# Nanobody substitutions against a RelE/ParE family toxin

Target, a bacterial type II toxin-antitoxin system RelE/ParE family toxin: MAQVRLSARAFADLERIFEFIADRDPARALQTVQRIREAVMILERHPLIGRPVEEGRRELVMAHGRGTYVALYRWFPAEEGVLVLAVRHGCEAGHED

Starting nanobody (VHH): EVQLVESGGGLVQAGGSLRLSCAASGFTFSDYRMYWYRQAPGKQRVVVASIRGDGVTSYSNSVKGRFTISRDNAKNTVYLQMNSLKPEDTAVYYCARLELSDFFVEAHWGQGTQVTVSS

The predicted pose of the binder on its target:
Amino acid sequence: MAQVRLSARAFADLERIFEFIADRDPARALQTVQRIREAVMILERHPLIGRPVEEGRRELVMAHGRGTYVALYRWFPAEEGVLVLAVRHGCEAGHED
Amino acid sequence: EVQLVESGGGLVQAGGSLRLSCAASGFTFSDYRMYWYRQAPGKQRVVVASIRGDGVTSYSNSVKGRFTISRDNAKNTVYLQMNSLKPEDTAVYYCARLELSDFFVEAHWGQGTQVTVSS
Repeated sequence: MAQVRLSARAFADLERIFEFIADRDPARALQTVQRIREAVMILERHPLIGRPVEEGRRELVMAHGRGTYVALYRWFPAEEGVLVLAVRHGCEAGHED
Repeated sequence: EVQLVESGGGLVQAGGSLRLSCAASGFTFSDYRMYWYRQAPGKQRVVVASIRGDGVTSYSNSVKGRFTISRDNAKNTVYLQMNSLKPEDTAVYYCARLELSDFFVEAHWGQGTQVTVSS
């Protein structure tokens, strides 16, 4: 199985998502982060499941309730590793700095 | 070390009020969102309220309009004012600080304070 890691940007994205929801609904904030984790951990067994995008990266689309989240990641087959580069809500623009 | 100590629980009649307190130490209190959770007998621990360091509050639907979370950053204390109490509010109430670590939400808990609402 592949080792899945978060970049600093992806971790900051998760914190931003969590705090945005927690300002209105703290129970939903906890559930949302947990669902994102569950979906991203699918990449341990299925690192190629996300759709290919530019520069050797992939996107995993994750539905949760009425919301959609997208994880941008890169698969490193030689290291058996997945690096999650960014996480966004489905209504945000693409994963740019 | 993070320490959280709850107090103020007790036995109260339905329709009554209680005020819980949580004294915090071991971290820069004003930087962190604080939570109240509760755990009813035989049930999982669930969040009831949160308050941001700057005072922005949020509540679960089951307690909106009845409970008020507040904080005093000078005293490193978070409060839960519970009004119009119902028997279904009977639980151990926990103060918590949550933080993300990698993909996990990690919680720092107090020991809890029992609230019992009799009919």

The site was mostly helical. The target offered hydrophobic side chains, including Leu14, Phe18, Leu30, Val40 and Met41, alongside acidic Glu19 and Asp23. Residues are numbered sequentially along each chain, not by an antibody scheme. All structures were computer models, and all effects on binding were predicted from them rather than measured.

## Leu100→Arg

Binder Leu100, in CDR3, lay against target Phe11, Leu14 and Glu15. Arginine scored far below the starting design. No reliable pose emerged, probably because a charge suited this largely nonpolar patch poorly.

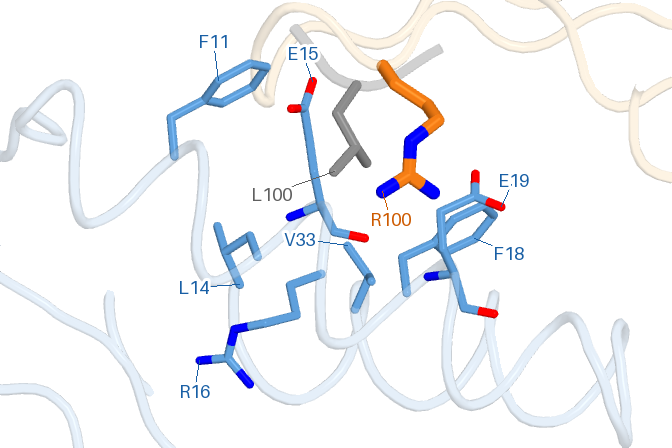
Leu100→Arg overlaid on the earlier pose near target Phe11, Leu14 and Glu15, with the old side chain gray, the new orange and target residues blue. Dashes in these pictures mark polar contacts in a single prediction; a bond that most other predictions lack is treated as absent in the text.

## Ser58→Thr and Phe103→Asn

In CDR2, Ser58 hydrogen-bonded to the backbone of target Ala22, while CDR3's Phe103 contacted target Leu6, Val40 and Met41. The variant underperformed in silico. Its placement was uncertain; lost hydrophobic packing was plausible, though neither substitution was isolated.

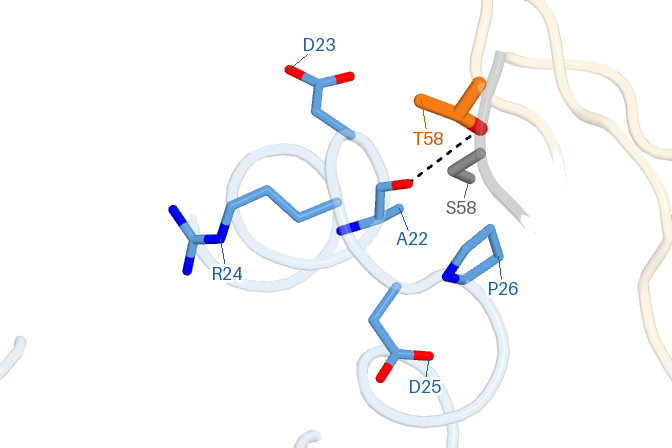
Ser58→Thr beside target Ala22 through Pro26.

## Arg33→Tyr

Arg33 in CDR1 formed salt bridges with target Glu19 and Asp23. Tyrosine ranked much lower than the start. The complex was poorly defined, perhaps because a neutral ring could not replace that charge pairing.

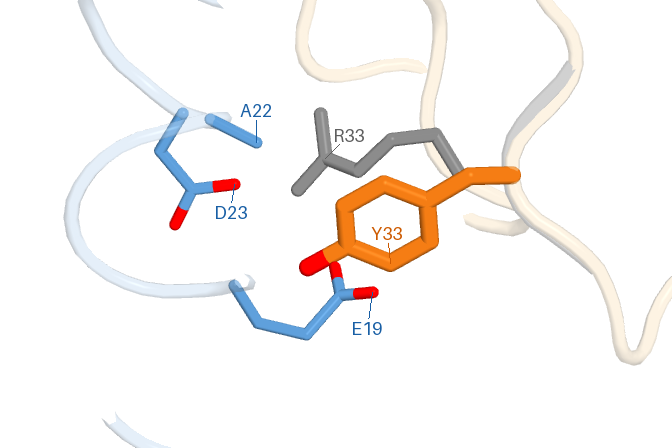
Arg33→Tyr on the earlier pose, near target Glu19, Ala22 and Asp23.

## Ser58→Arg and Asp102→Leu

Binder Ser58 sat against target Asp23, Arg24 and Pro26, and CDR3's Asp102 grazed target Leu6, Phe11 and Leu14. Together the substitutions were predicted to be deleterious. The pose was unresolved; arginine may have been crowded or repelled by target Arg24, but leucine's share was unknown.

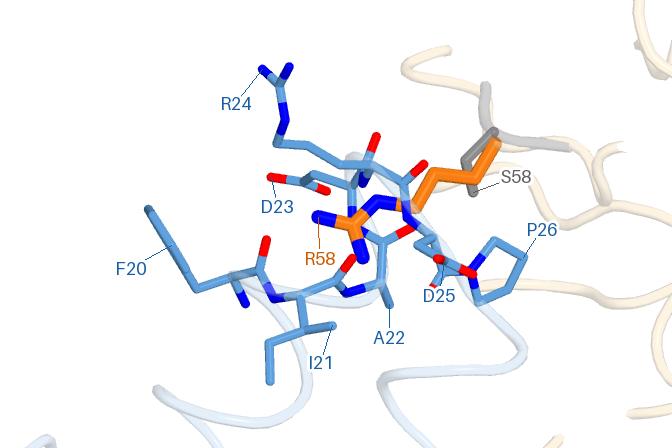
Ser58→Arg on the earlier pose, near target Asp23, Arg24 and Pro26.

## Arg33→Asp and Leu100→Ile

Binder Arg33 paired with the target's acidic patch, and Leu100 met target Phe11 and Leu14. This variant scored level with the start and was not kept. It adopted a different pose: Asp33 had no consistent partner, and Ile100 touched target Ile42, Ile49 and Leu60. The tie therefore said little about tolerance at the original site.

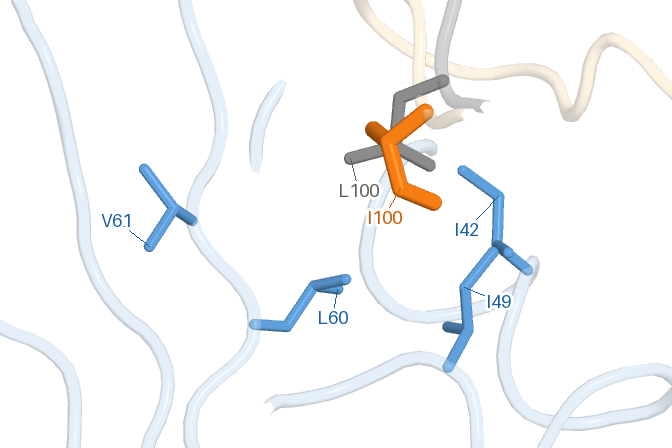
Leu100→Ile near target Ile42, Ile49 and Leu60, with the old binder overlaid on the new pose.

## Arg52→Thr and Phe104→Arg

CDR2's Arg52 made a salt bridge with target Asp23, and CDR3's Phe104 rested on target Arg37. The pair ranked lower than the start. No dependable pose resulted; either the lost bridge or a positive charge facing Arg37 could have been responsible.

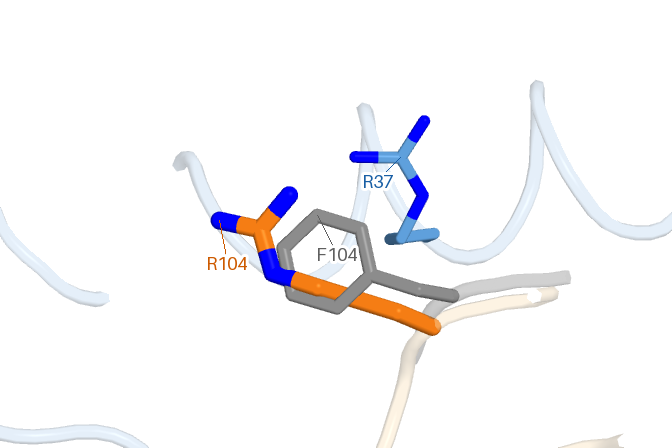
Phe104→Arg beside target Arg37.

## Ser50→Lys and Ser58→Asp

Both CDR2 serines lay by target Ala22 and Pro26, Ser50 only marginally. The variant scored below the start. It could not be placed reliably, suggesting little room for larger, charged groups at one or both positions.

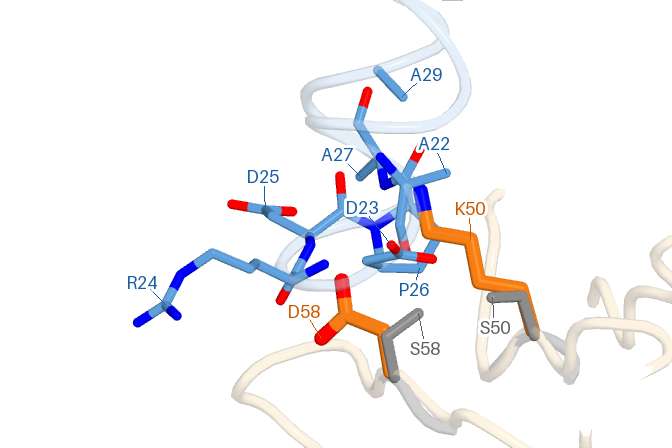
Ser50→Lys and Ser58→Asp on the earlier pose, near target Ala22 through Ala27.

## Phe103→Pro

Binder Phe103 reached from the target's strand at Leu6 to helical Arg37, Val40 and Met41. Proline was predicted to be strongly deleterious. The pose became uncertain, likely because proline removed the aromatic surface and constrained CDR3.

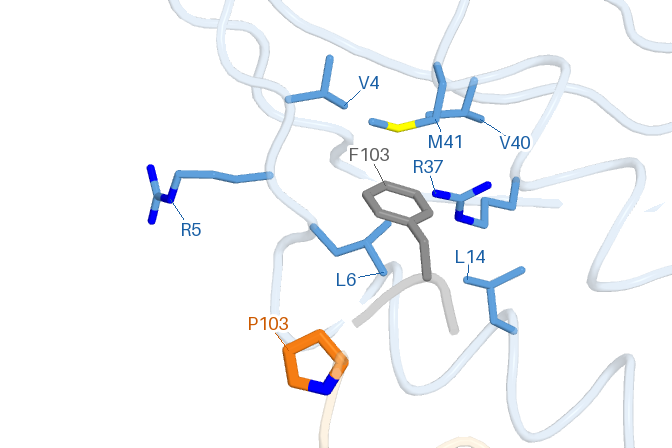
Phe103→Pro on the earlier pose, near target Leu6, Arg37, Val40 and Met41.

## Tyr59→Leu

Tyr59 in CDR2 only brushed target Arg24 and Pro26. Leucine was predicted to be neutral and was not retained. It made no lasting contact, and binder Ser58 lost its hydrogen bond to target Ala22 and its packing against Arg24, suggesting that these contributed little.

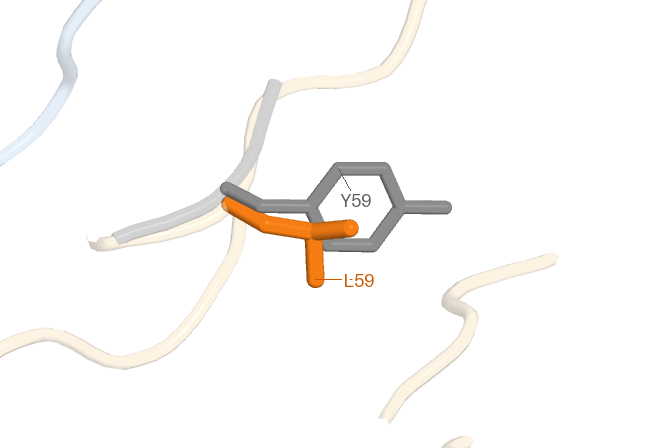
Tyr59→Leu, with no target residue close enough to draw.

## Tyr35→Arg and Tyr59→Phe

CDR1's Tyr35 leaned on target Phe18, whereas binder Tyr59 was peripheral. In silico, the variant greatly underperformed the start. It gave no trustworthy pose. Since position 59 had tolerated leucine, a charge beside Phe18 was the likelier cause.

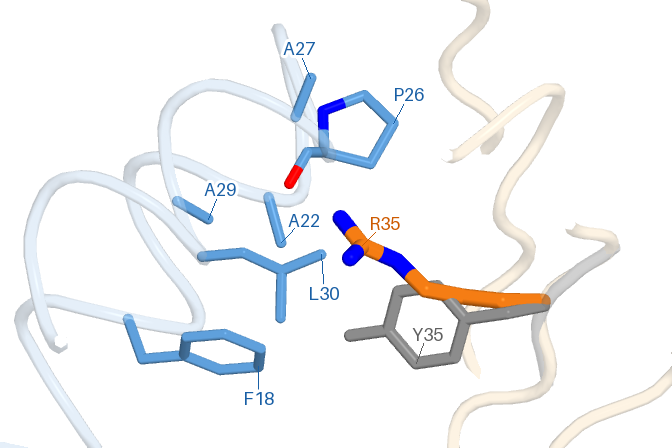
Tyr35→Arg on the earlier pose, near target Phe18, Pro26 and Leu30.

## Glu99→Ser

Glu99 in CDR3 had no persistent target partner. Serine ranked lower than the start. Its pose was unsettled, and the contacts did not explain the drop.

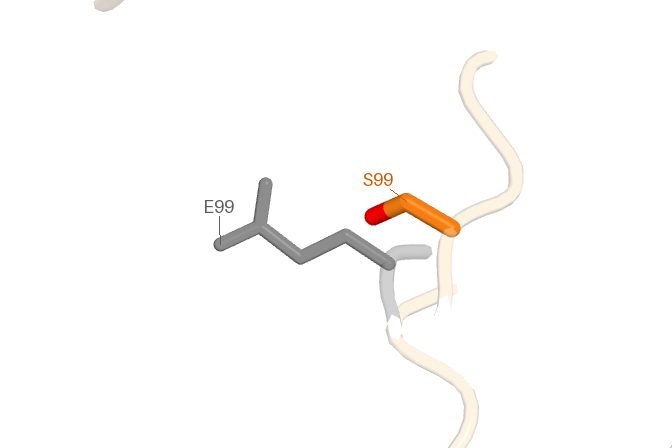
Glu99→Ser, with no target residue within drawing range.

## Asp102→Gly

Binder Asp102 skimmed target Leu6, Phe11 and Leu14. Glycine scored far above the start, and this variant became the best design so far. Gly102 kept the same light contacts, but binder Leu100 traded target Phe11 for Phe18 and Val33. Binder Val56 also reached target Asp23, while framework Tyr37 left target Leu30. Removing a charge near nonpolar residues may have helped, as may a flexible backbone that let CDR3 resettle.

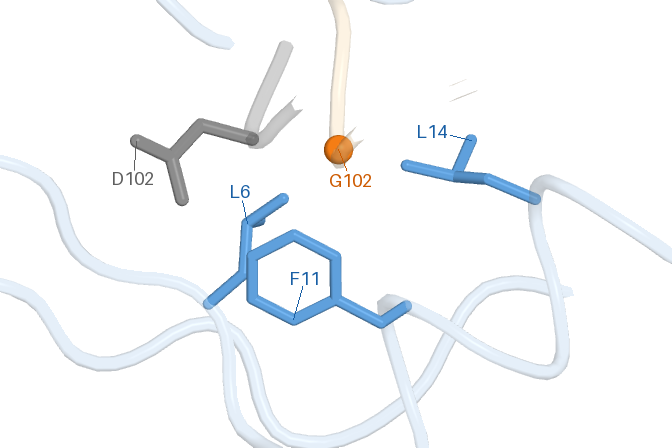
Asp102→Gly beside target Leu6, Phe11 and Leu14.

## Arg33→Asn and Phe103→Val

Binder Arg33 still bridged target Glu19 and Asp23, and Phe103 now nestled among target Leu6, Leu14, Ile36, Arg37, Val40 and Met41. The variant ranked far lower than the Gly102 design. No clear pose remained, plausibly through lost charge pairing, reduced hydrophobic bulk, or both.

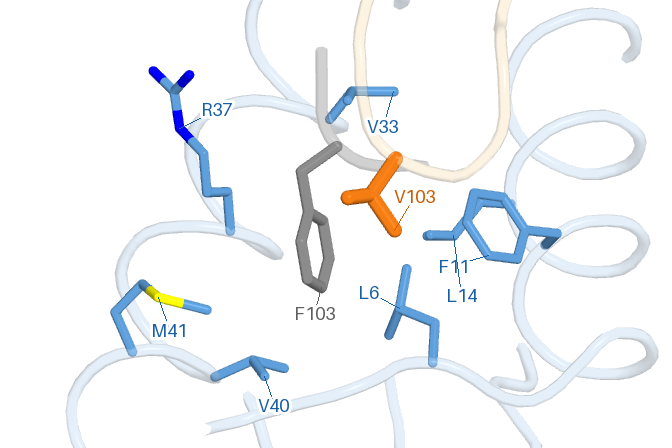
Phe103→Val on the earlier pose, near target Leu6, Leu14, Val40 and Met41.

## Arg52→Gly

Binder Arg52 lay against target Asp23 and paired with its charge. Glycine underperformed the best design so far by a wide margin in silico. The model could not place it with confidence, consistent with this salt bridge anchoring CDR2.

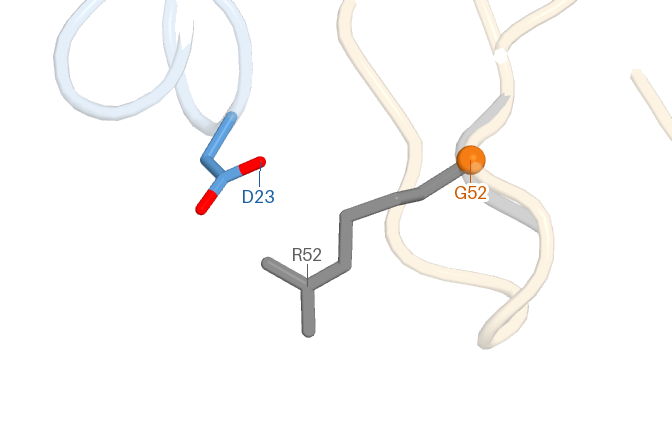
Arg52→Gly on the earlier pose, beside target Asp23.

## Val56→His

Val56 in CDR2 touched target Asp23. Histidine ranked alongside the best design so far, and valine stayed. The ring contacted the same residue, suggesting some latitude in side-chain shape here.

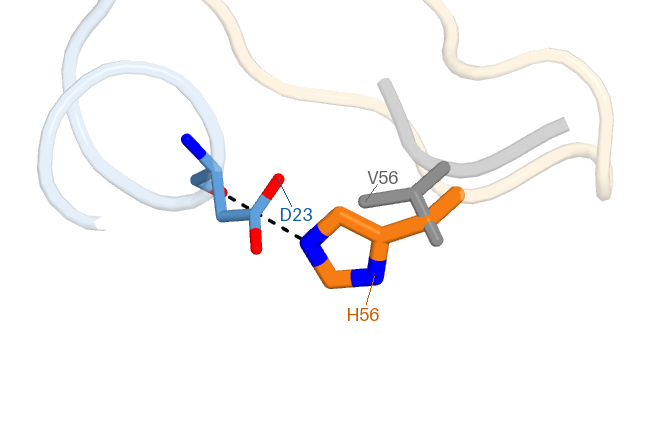
Val56→His beside target Asp23.

## Thr57→Ser and Ser58→Gly

CDR2's Thr57 scarcely reached target Asp23, while binder Ser58 hydrogen-bonded to the backbone of target Ala22 and met Arg24 and Pro26. The pair outperformed the Gly102 design in silico and was carried forward. Both new residues made only light contacts, but binder Tyr59 gained a backbone-to-backbone hydrogen bond with target Arg24. Smaller residues probably let the main chains approach, though neither substitution could be credited alone.

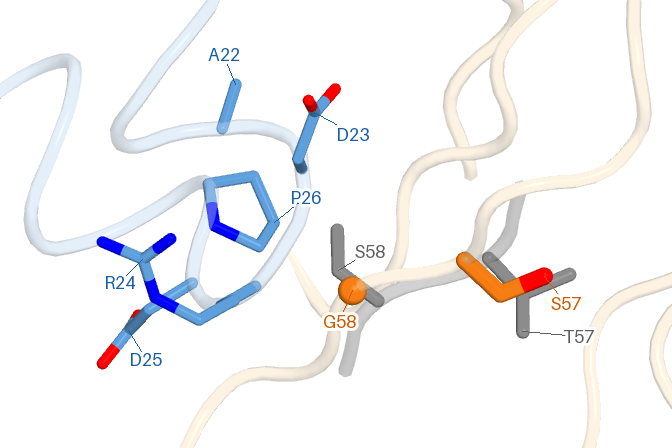
Thr57→Ser and Ser58→Gly beside target Ala22 through Pro26.

## Ser50→Met

Binder Ser50 now hydrogen-bonded to the backbone of target Ala22 and abutted Pro26. Methionine scored far below the best design so far. No convincing pose was found; the longer side chain lacked the hydroxyl and probably crowded this close approach.

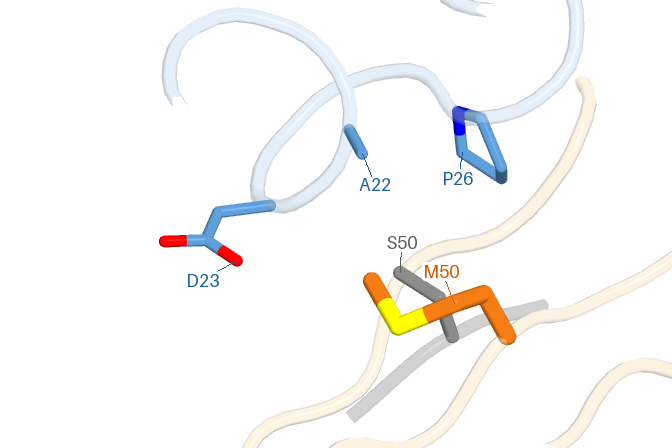
Ser50→Met near target Ala22, Asp23 and Pro26.

## Tyr35→Phe and Phe104→Asp

Binder Tyr35 contacted target Phe18 and Pro26, and Phe104 only glanced off target Arg37. The combination was predicted to be beneficial relative to the best design so far, and both substitutions were kept. Phe35 preserved the ring contacts, while Asp104 had no stable partner. Dropping a hydroxyl beside nonpolar residues or adding negative charge near Arg37 may have helped, but the contacts did not establish a cause.

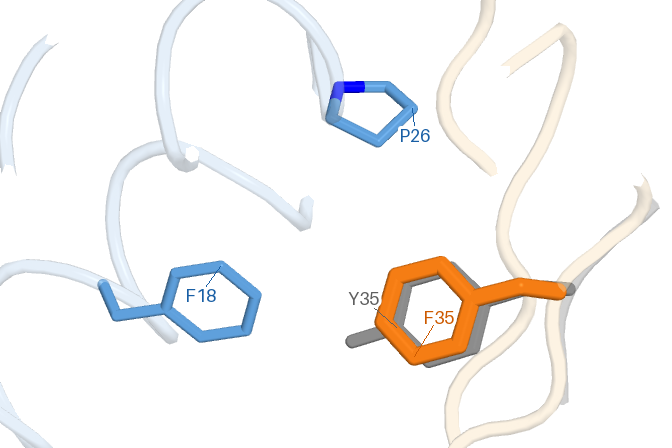
Tyr35→Phe beside target Phe18 and Pro26.

## The final design

The best design overall carried Tyr35→Phe, Thr57→Ser, Ser58→Gly, Asp102→Gly and Phe104→Asp. It ranked far higher than the start and had a confidently modelled interface.

Final sequence: EVQLVESGGGLVQAGGSLRLSCAASGFTFSDYRMFWYRQAPGKQRVVVASIRGDGVSGYSNSVKGRFTISRDNAKNTVYLQMNSLKPEDTAVYYCARLELSGFDVEAHWGQGTQVTVSS

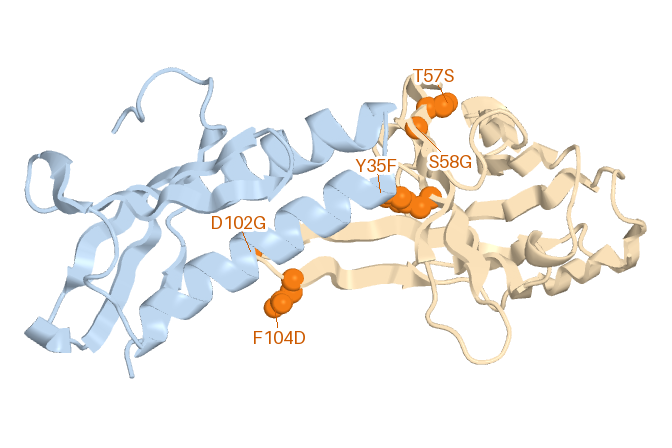
The final complex, with the target pale blue, the binder pale orange and side chains that differ from the start as orange spheres.

## What this target wants from a binder

The predictions favored arginines at binder positions 33 and 52, facing the acidic patch of target Glu19 and Asp23. Over the nonpolar surface they favored hydrophobic binder residues: Phe103 among target Leu6, Leu14, Ile36, Val40 and Met41; Leu100 against target Leu14, Phe18 and Val33; and an aromatic ring at 35 against target Phe18 and Pro26. Binder Val47 and Val105 covered target Leu30 but were never varied.

Around these anchors, the models preferred small binder residues: glycine at 102, serine at 50, and serine and glycine together at 57 and 58. They argued against removing either arginine, charging positions 35 or 100, shrinking Phe103, or adding bulk at 50 or 58, although the evidence at 35 and 58 came only from paired substitutions. They also favored keeping binder Glu99, despite its lack of a lasting target contact.